A tyrosine in a loop is the most distinctive residue of this site on the DUF4116 domain-containing protein from Dialister micraerophilus. The starting design was a 67-residue minibinder with three helices. All structures and effects on binding were computed with a model, and none was measured.

Target sequence: MNELEREENQRIMPNYNEMTKEEALNAVNQYAGAYDQLPKYLKEDKDIALKTVEVDPWKIENMSEQLRNNKKIVMAAVSREGETYKFVGNELKNNQEVINQALQNDSDVKSLLTQEQKKKIPIKIEQQSRGRERILKEKED

Starting binder: MSPKEIAALELLRQIRQGAKEFEEAAGNSKEARRERYEKLDRESDPKYEALTAAFGPSELARFMEAN

Binder helices 1 and 2 met at that tyrosine, target Tyr31. Helix 2 continued past target Trp58 toward the acidic Glu81, Asp106 and Asp108, while helix 3 lay against target Met19, Glu23 and Gln30. Each step changed the binder and was compared with the reference, the best design up to that point.

In step 1, Ala61Thr made the binder far less likely to bind, by the model. Ala61, in helix 3, had rested against target Glu23, and the variant could not be placed on the target with confidence. Threonine branches close to the backbone and suits a helix less well than alanine, which may have mattered here, but there were no reliable new contacts to test that idea.

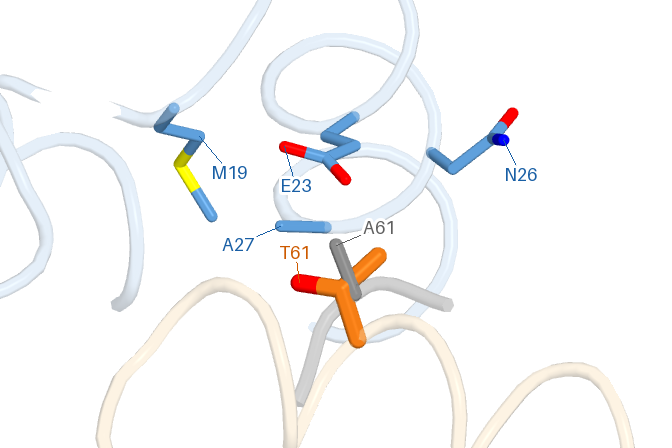
Ala61Thr beside target Met19, Glu23, Asn26 and Ala27, with the old side chain in gray, the new one in orange and target residues in blue. In every panel, a dashed line is a polar contact in that particular model; the text follows the consensus of the predictions, so the two can differ.

Step 2, Asp41Ile/Ala61Asn, was predicted to weaken binding greatly. Asp41, in helix 2, had formed a salt bridge with target Lys59 and a backbone hydrogen bond with Tyr31, despite lying near the like-charged Asp56. Isoleucine removed that charge, while asparagine brought a polar amide to position 61. Again the binding mode was uncertain, and either change could have been responsible.

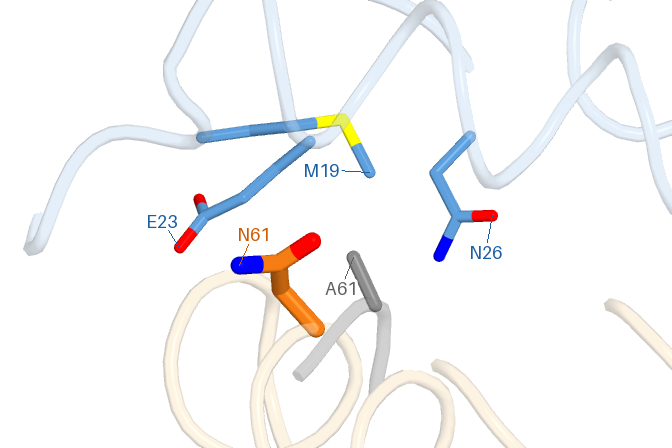
Ala61Asn, with the variant laid onto the earlier design's pose, near target Met19, Glu23 and Asn26.

Tyr37Phe/Ala61Ser, in step 3, left predicted binding about the same. In helix 2, Phe37 kept the tyrosine's packing against target Asp56, Pro57, Trp58 and Glu81, suggesting that the ring mattered more than the hydroxyl. Ser61 stayed against target Glu23 and added hydrogen bonds to its backbone and to Asn26, while binder Arg33 stopped packing against Glu81. The new bonds brought no net gain, and the starting design remained the reference.

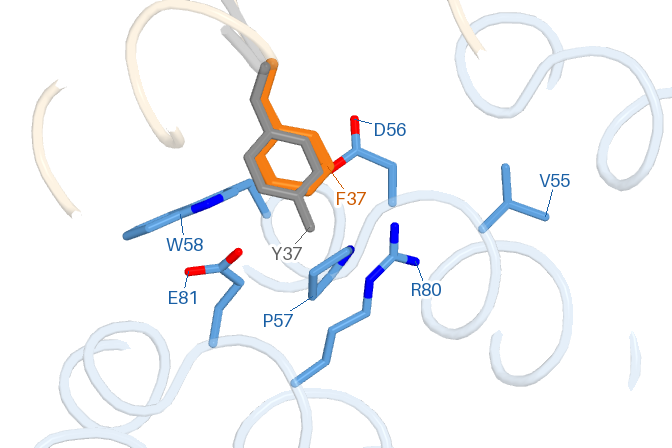
Tyr37Phe among target Val55, Asp56, Pro57, Trp58, Arg80 and Glu81.

With Asp45Pro in step 4, the binder was predicted to bind more weakly. Asp45, in helix 2, had hydrogen-bonded to target Tyr31 through both side-chain and backbone interactions, whereas proline only leaned on it. Binder Ile15 also lost touch with Tyr31, and binder Pro57 with target Met19. The missing bonds and proline's tendency to distort helices probably outweighed any relief from removing a negative charge near target Asp36.

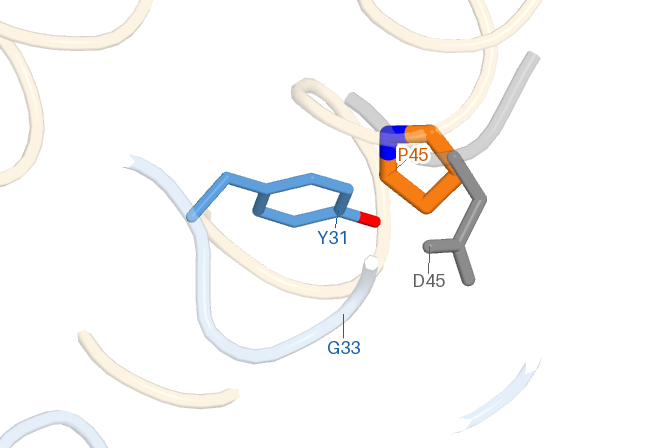
Asp45Pro next to target Tyr31 and Gly33.

Step 5 introduced Ser44Met, which was predicted to strengthen binding greatly. Both the old and new side chains, in helix 2, touched target Tyr31, so the difference probably lay in the quality of the packing. Methionine is long, flexible and nonpolar, and can cover an aromatic ring much more fully than serine. The gain came even though binder Arg33 and Tyr37 no longer packed against target Glu81. This variant became the reference.

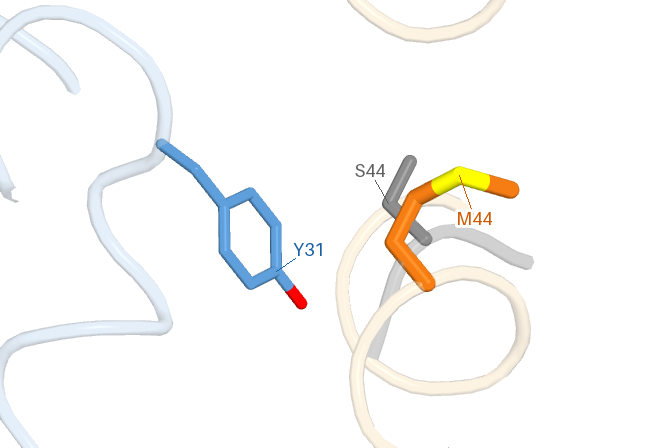
Ser44Met beside target Tyr31.

Predicted binding was essentially unchanged by Tyr37Phe/Thr52Ser in step 6. In the new reference, Tyr37 hydrogen-bonded to target Arg80; phenylalanine gave up that bond but still lay against Asp56, Pro57 and Trp58. Thr52, in helix 2, had touched target Pro14, and the smaller serine made no lasting contact. The hydrogen bonds from binder Arg16 to target Gln30 and from binder Asp41 to Tyr31 also disappeared. These contacts appeared dispensable in this variant, but the changes offered no advantage and were not kept.

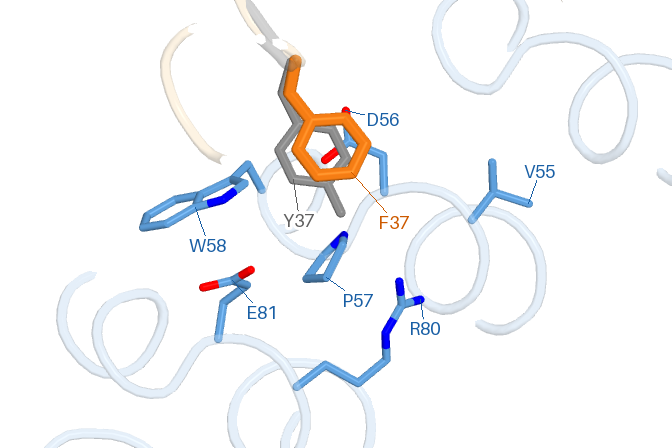
Tyr37Phe with target Val55, Asp56, Pro57, Trp58, Arg80 and Glu81.

In step 7, Arg33Asn/Arg62Ala left the binder much less likely to bind, according to the model. Arg33 in helix 2 had formed a salt bridge with target Glu81, and Arg62 in helix 3 had formed one with target Glu23. Asn33 only grazed its partner, Ala62 had no stable contact, and the backbone bond between binder Asp41 and target Tyr31 was lost. Long, positive side chains seemed to suit these acidic residues, although the cost could not be divided between the two changes.

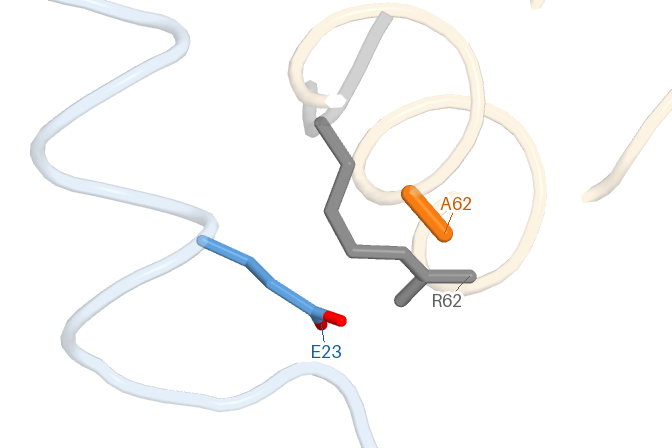
Arg62Ala opposite target Glu23.

Arg34Gln/Arg62Glu, in step 8, was predicted to bind far more weakly. Gln34, in helix 2, preserved the arginine's packing on target Trp58 and removed a positive charge near Lys86. Glu62, however, replaced the salt bridge to target Glu23 with a pairing of like charges. Binder Asp41 lost its bond to Tyr31, and new hydrogen bonds from binder Ser58 to target Glu18 and from binder Met64 to Gln30 did not compensate. Repulsion at position 62 was a plausible cause, though it was not tested alone.

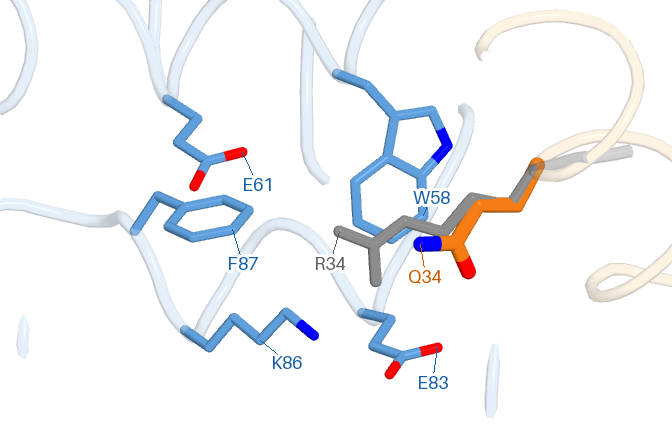
Arg34Gln near target Trp58, Glu61, Glu83, Lys86 and Phe87.

Step 9 combined Arg34Asp/Glu49Tyr, and the model predicted a large weakening of binding. The short Asp34 no longer packed on target Trp58 and put a negative charge near Glu81 and Glu83. Farther along helix 2, Tyr49 settled against target Gln37, which the glutamate had hardly reached. The Asp41 backbone bond to target Tyr31 was again absent. Lost packing and repulsion at position 34 offered the likelier explanation, but a cost from Tyr49 could not be excluded.

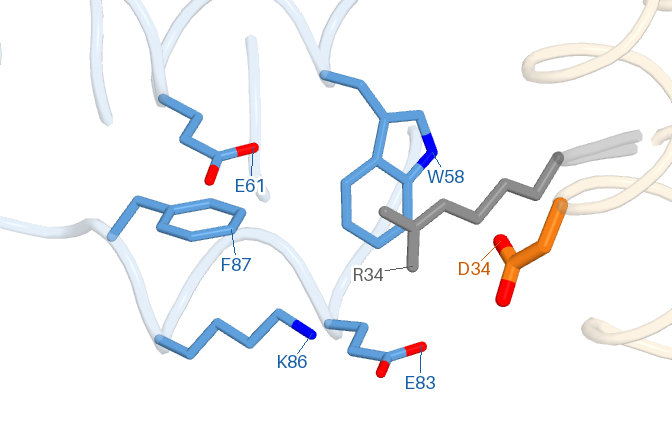
Arg34Asp with target Trp58, Glu61, Glu83, Lys86 and Phe87.

Ala61Tyr made the binder less likely to bind in the model in step 10. The ring reached beyond target Glu23 to Asn26 and Ala27, and hydrogen-bonded to Asn26. Meanwhile, binder Glu65 lost its packing on Asn26, and binder Arg16 and Asp41 lost their bonds to target Gln30 and Tyr31. The tyrosine may have won its contacts by shifting its neighbors. Size alone could not explain this position, since the much smaller threonine had also fared poorly.

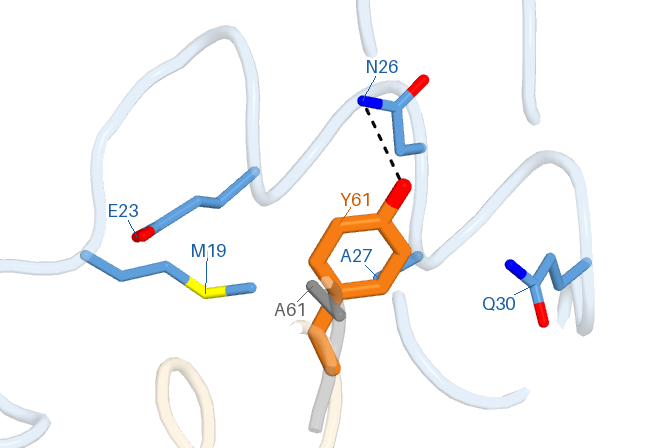
Ala61Tyr among target Met19, Glu23, Asn26, Ala27 and Gln30.

In step 11, Leu11Phe/Ile15Val was predicted to bind more tightly. Both positions lay in helix 1. Leu11 had made no consistent contact, whereas Phe11 reached target Tyr31, and Val15 maintained the isoleucine's contact with the same residue. Binder Met64 also gained packing against target Ala27. An aromatic partner for Tyr31, perhaps given room by the smaller valine, could account for the improvement, although neither change was made alone. Both were carried forward in the new reference.

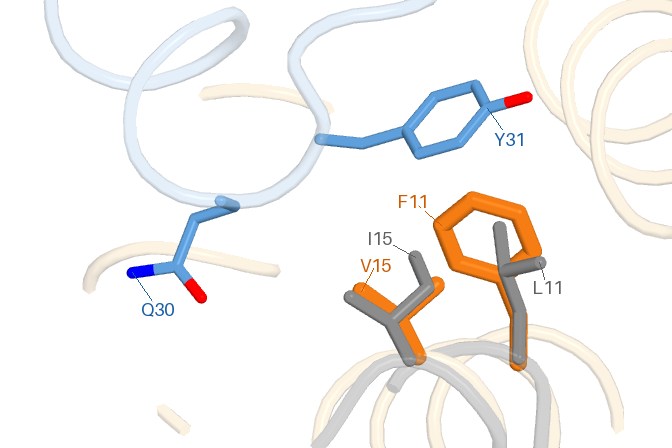
Leu11Phe/Ile15Val beside target Gln30 and Tyr31.

Step 12, Phe11Lys, was predicted to weaken binding sharply. Lysine did not hold the phenylalanine's contact with target Tyr31. Binder Val15 also came away from Tyr31, and binder Tyr48 from target Gln37, although binder Tyr37 regained packing on Glu81. A charged side chain here probably disturbed the nonpolar cluster around Tyr31, with effects beyond the loss of one ring.

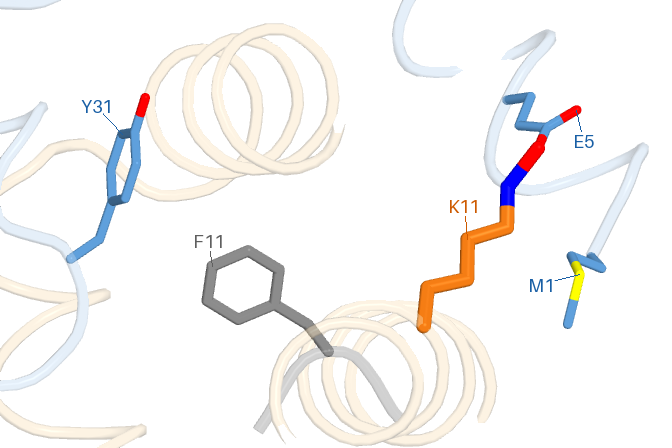
Phe11Lys with target Met1, Glu5 and Tyr31.

Ala26Lys, in step 13, made no appreciable difference to predicted binding. The position lay in the loop between binder helices 1 and 2, and neither side chain engaged the target in a lasting way. The added charge apparently had no partner within reach, and the reference was retained.

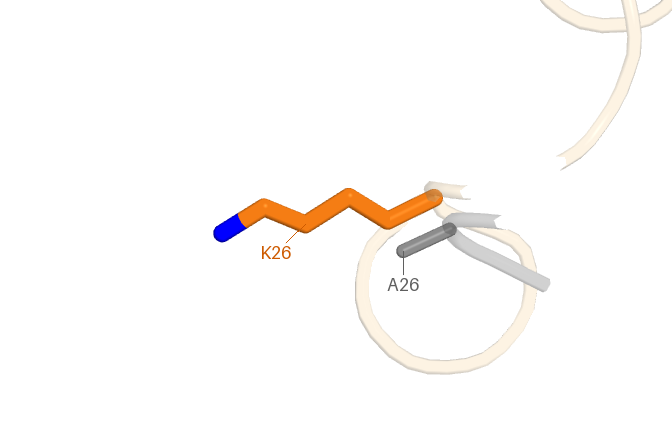
Ala26Lys, with no target residue close enough to be drawn.

With Arg33Gln/Pro57Leu in step 14, the binder was predicted to bind more weakly. Gln33 lost the salt bridge to target Glu81. Binder Pro57, in helix 3, had nestled against target Pro14, Asn15, Tyr16 and Met19, of which leucine kept only Met19. Binder Lys30 traded its salt bridges with target Asp106 and Asp108 for one with Glu81 and a hydrogen bond to Asn105, and the Asp41 bond to Tyr31 was lost. Both the missing charge and a poorer fit to the target loop may have contributed.

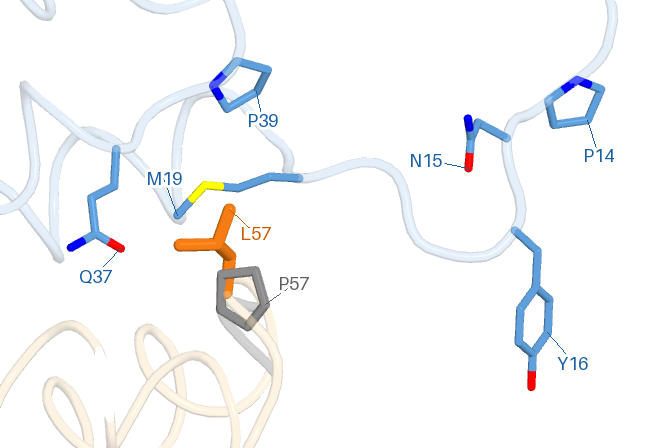
Pro57Leu near target Pro14, Asn15, Tyr16, Met19, Gln37 and Pro39.

In step 15, Leu60Phe left the binder about as likely to bind as before, by the model. Although close in sequence to contact residues of helix 3, neither leucine nor phenylalanine touched the target consistently. The extra aromatic surface seemed to go unused, and the change was not adopted.

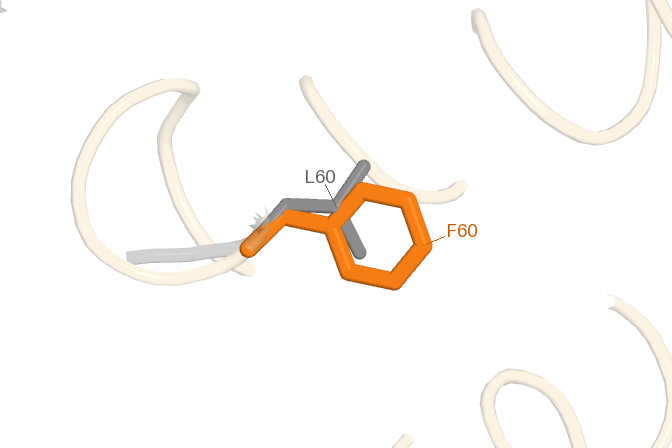
Leu60Phe, with no target residue near enough to be shown.

Predicted binding also held level with Glu23Arg in step 16. Binder Glu23, in helix 1, had formed a salt bridge with target Arg80 in the starting design, but had no persistent contact in the current reference. Arginine found none either, which probably explained why reversing the charge mattered so little. The reference stayed as it was.

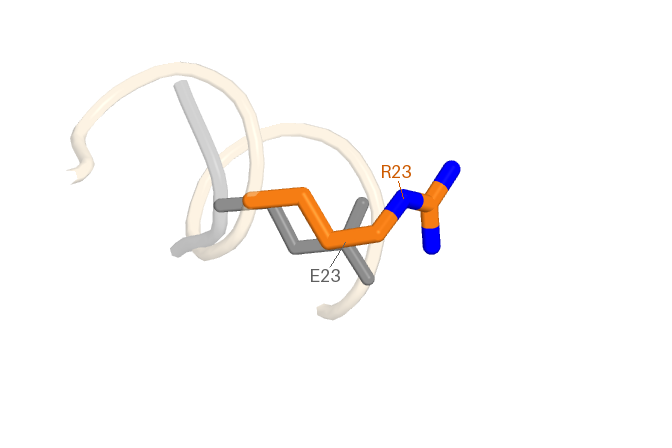
Glu23Arg in the binder, with no target residue close enough to be drawn.

Step 17, Phe11Leu/Met44Ala, was predicted to weaken binding. Leu11 fell out of contact with target Tyr31, while Ala44 still touched it with a much smaller side chain. Binder Tyr37 lost its hydrogen bond to target Arg80, and binder Arg62 and Met64 lost packing against target Glu23 and Ala27, respectively. The result was consistent with Tyr31 favoring generous nonpolar cover, though it did not separate the two positions.

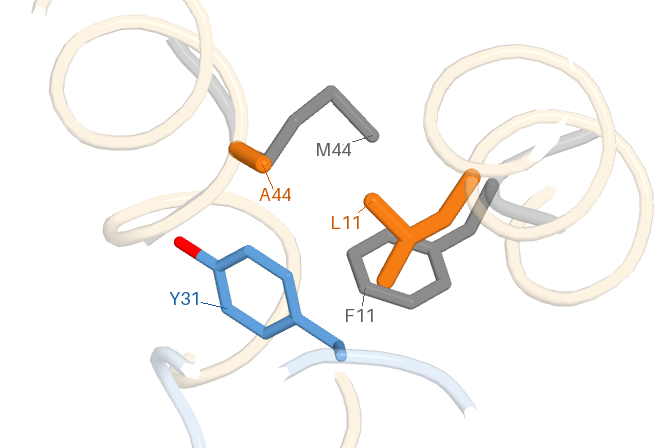
Phe11Leu/Met44Ala beside target Tyr31.

The best design overall was that of step 11, carrying Leu11Phe/Ile15Val/Ser44Met. It had a confidently modelled interface and was predicted to bind far more tightly than the starting design.

Final binder: MSPKEIAALEFLRQVRQGAKEFEEAAGNSKEARRERYEKLDREMDPKYEALTAAFGPSELARFMEAN

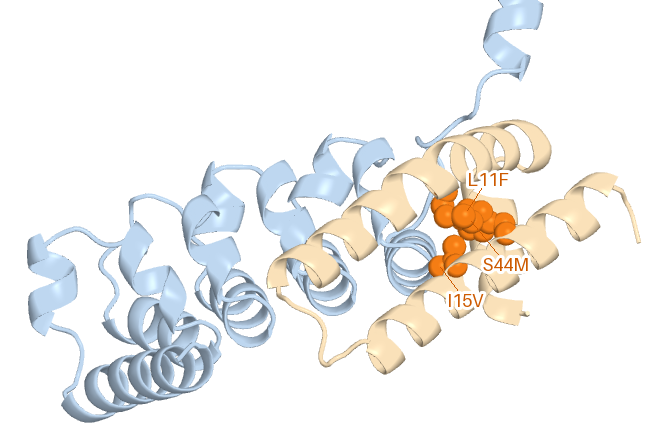
The whole final complex, with the target in pale blue, the binder in pale orange and the side chains that differ from the start as orange spheres.

Above all, the predictions favored enclosing target Tyr31 in nonpolar side chains. Methionine at binder position 44 had the clearest support, followed by phenylalanine at 11 paired with valine at 15, while Tyr48 and the hydrogen-bonding Asp45 completed the surround. They also favored positive residues facing the target's acids, with Arg33 at Glu81, Arg62 at Glu23, and Arg34 lying on Trp58 near Glu61, although this evidence came from paired changes. Binder Lys30 and Asp41 supplied further salt bridges, to target Asp108 and Asp106 and to Lys59, respectively.

Elsewhere, the model favored keeping an aromatic ring at binder position 37, proline at 57 against the target loop, and alanine or possibly serine at 61. It disfavored lysine at 11, proline at 45, threonine or tyrosine at 61, and variants with an acid at 34 or 62. The changes tried at binder positions 23, 26 and 60, which lacked stable contacts, brought no predicted benefit.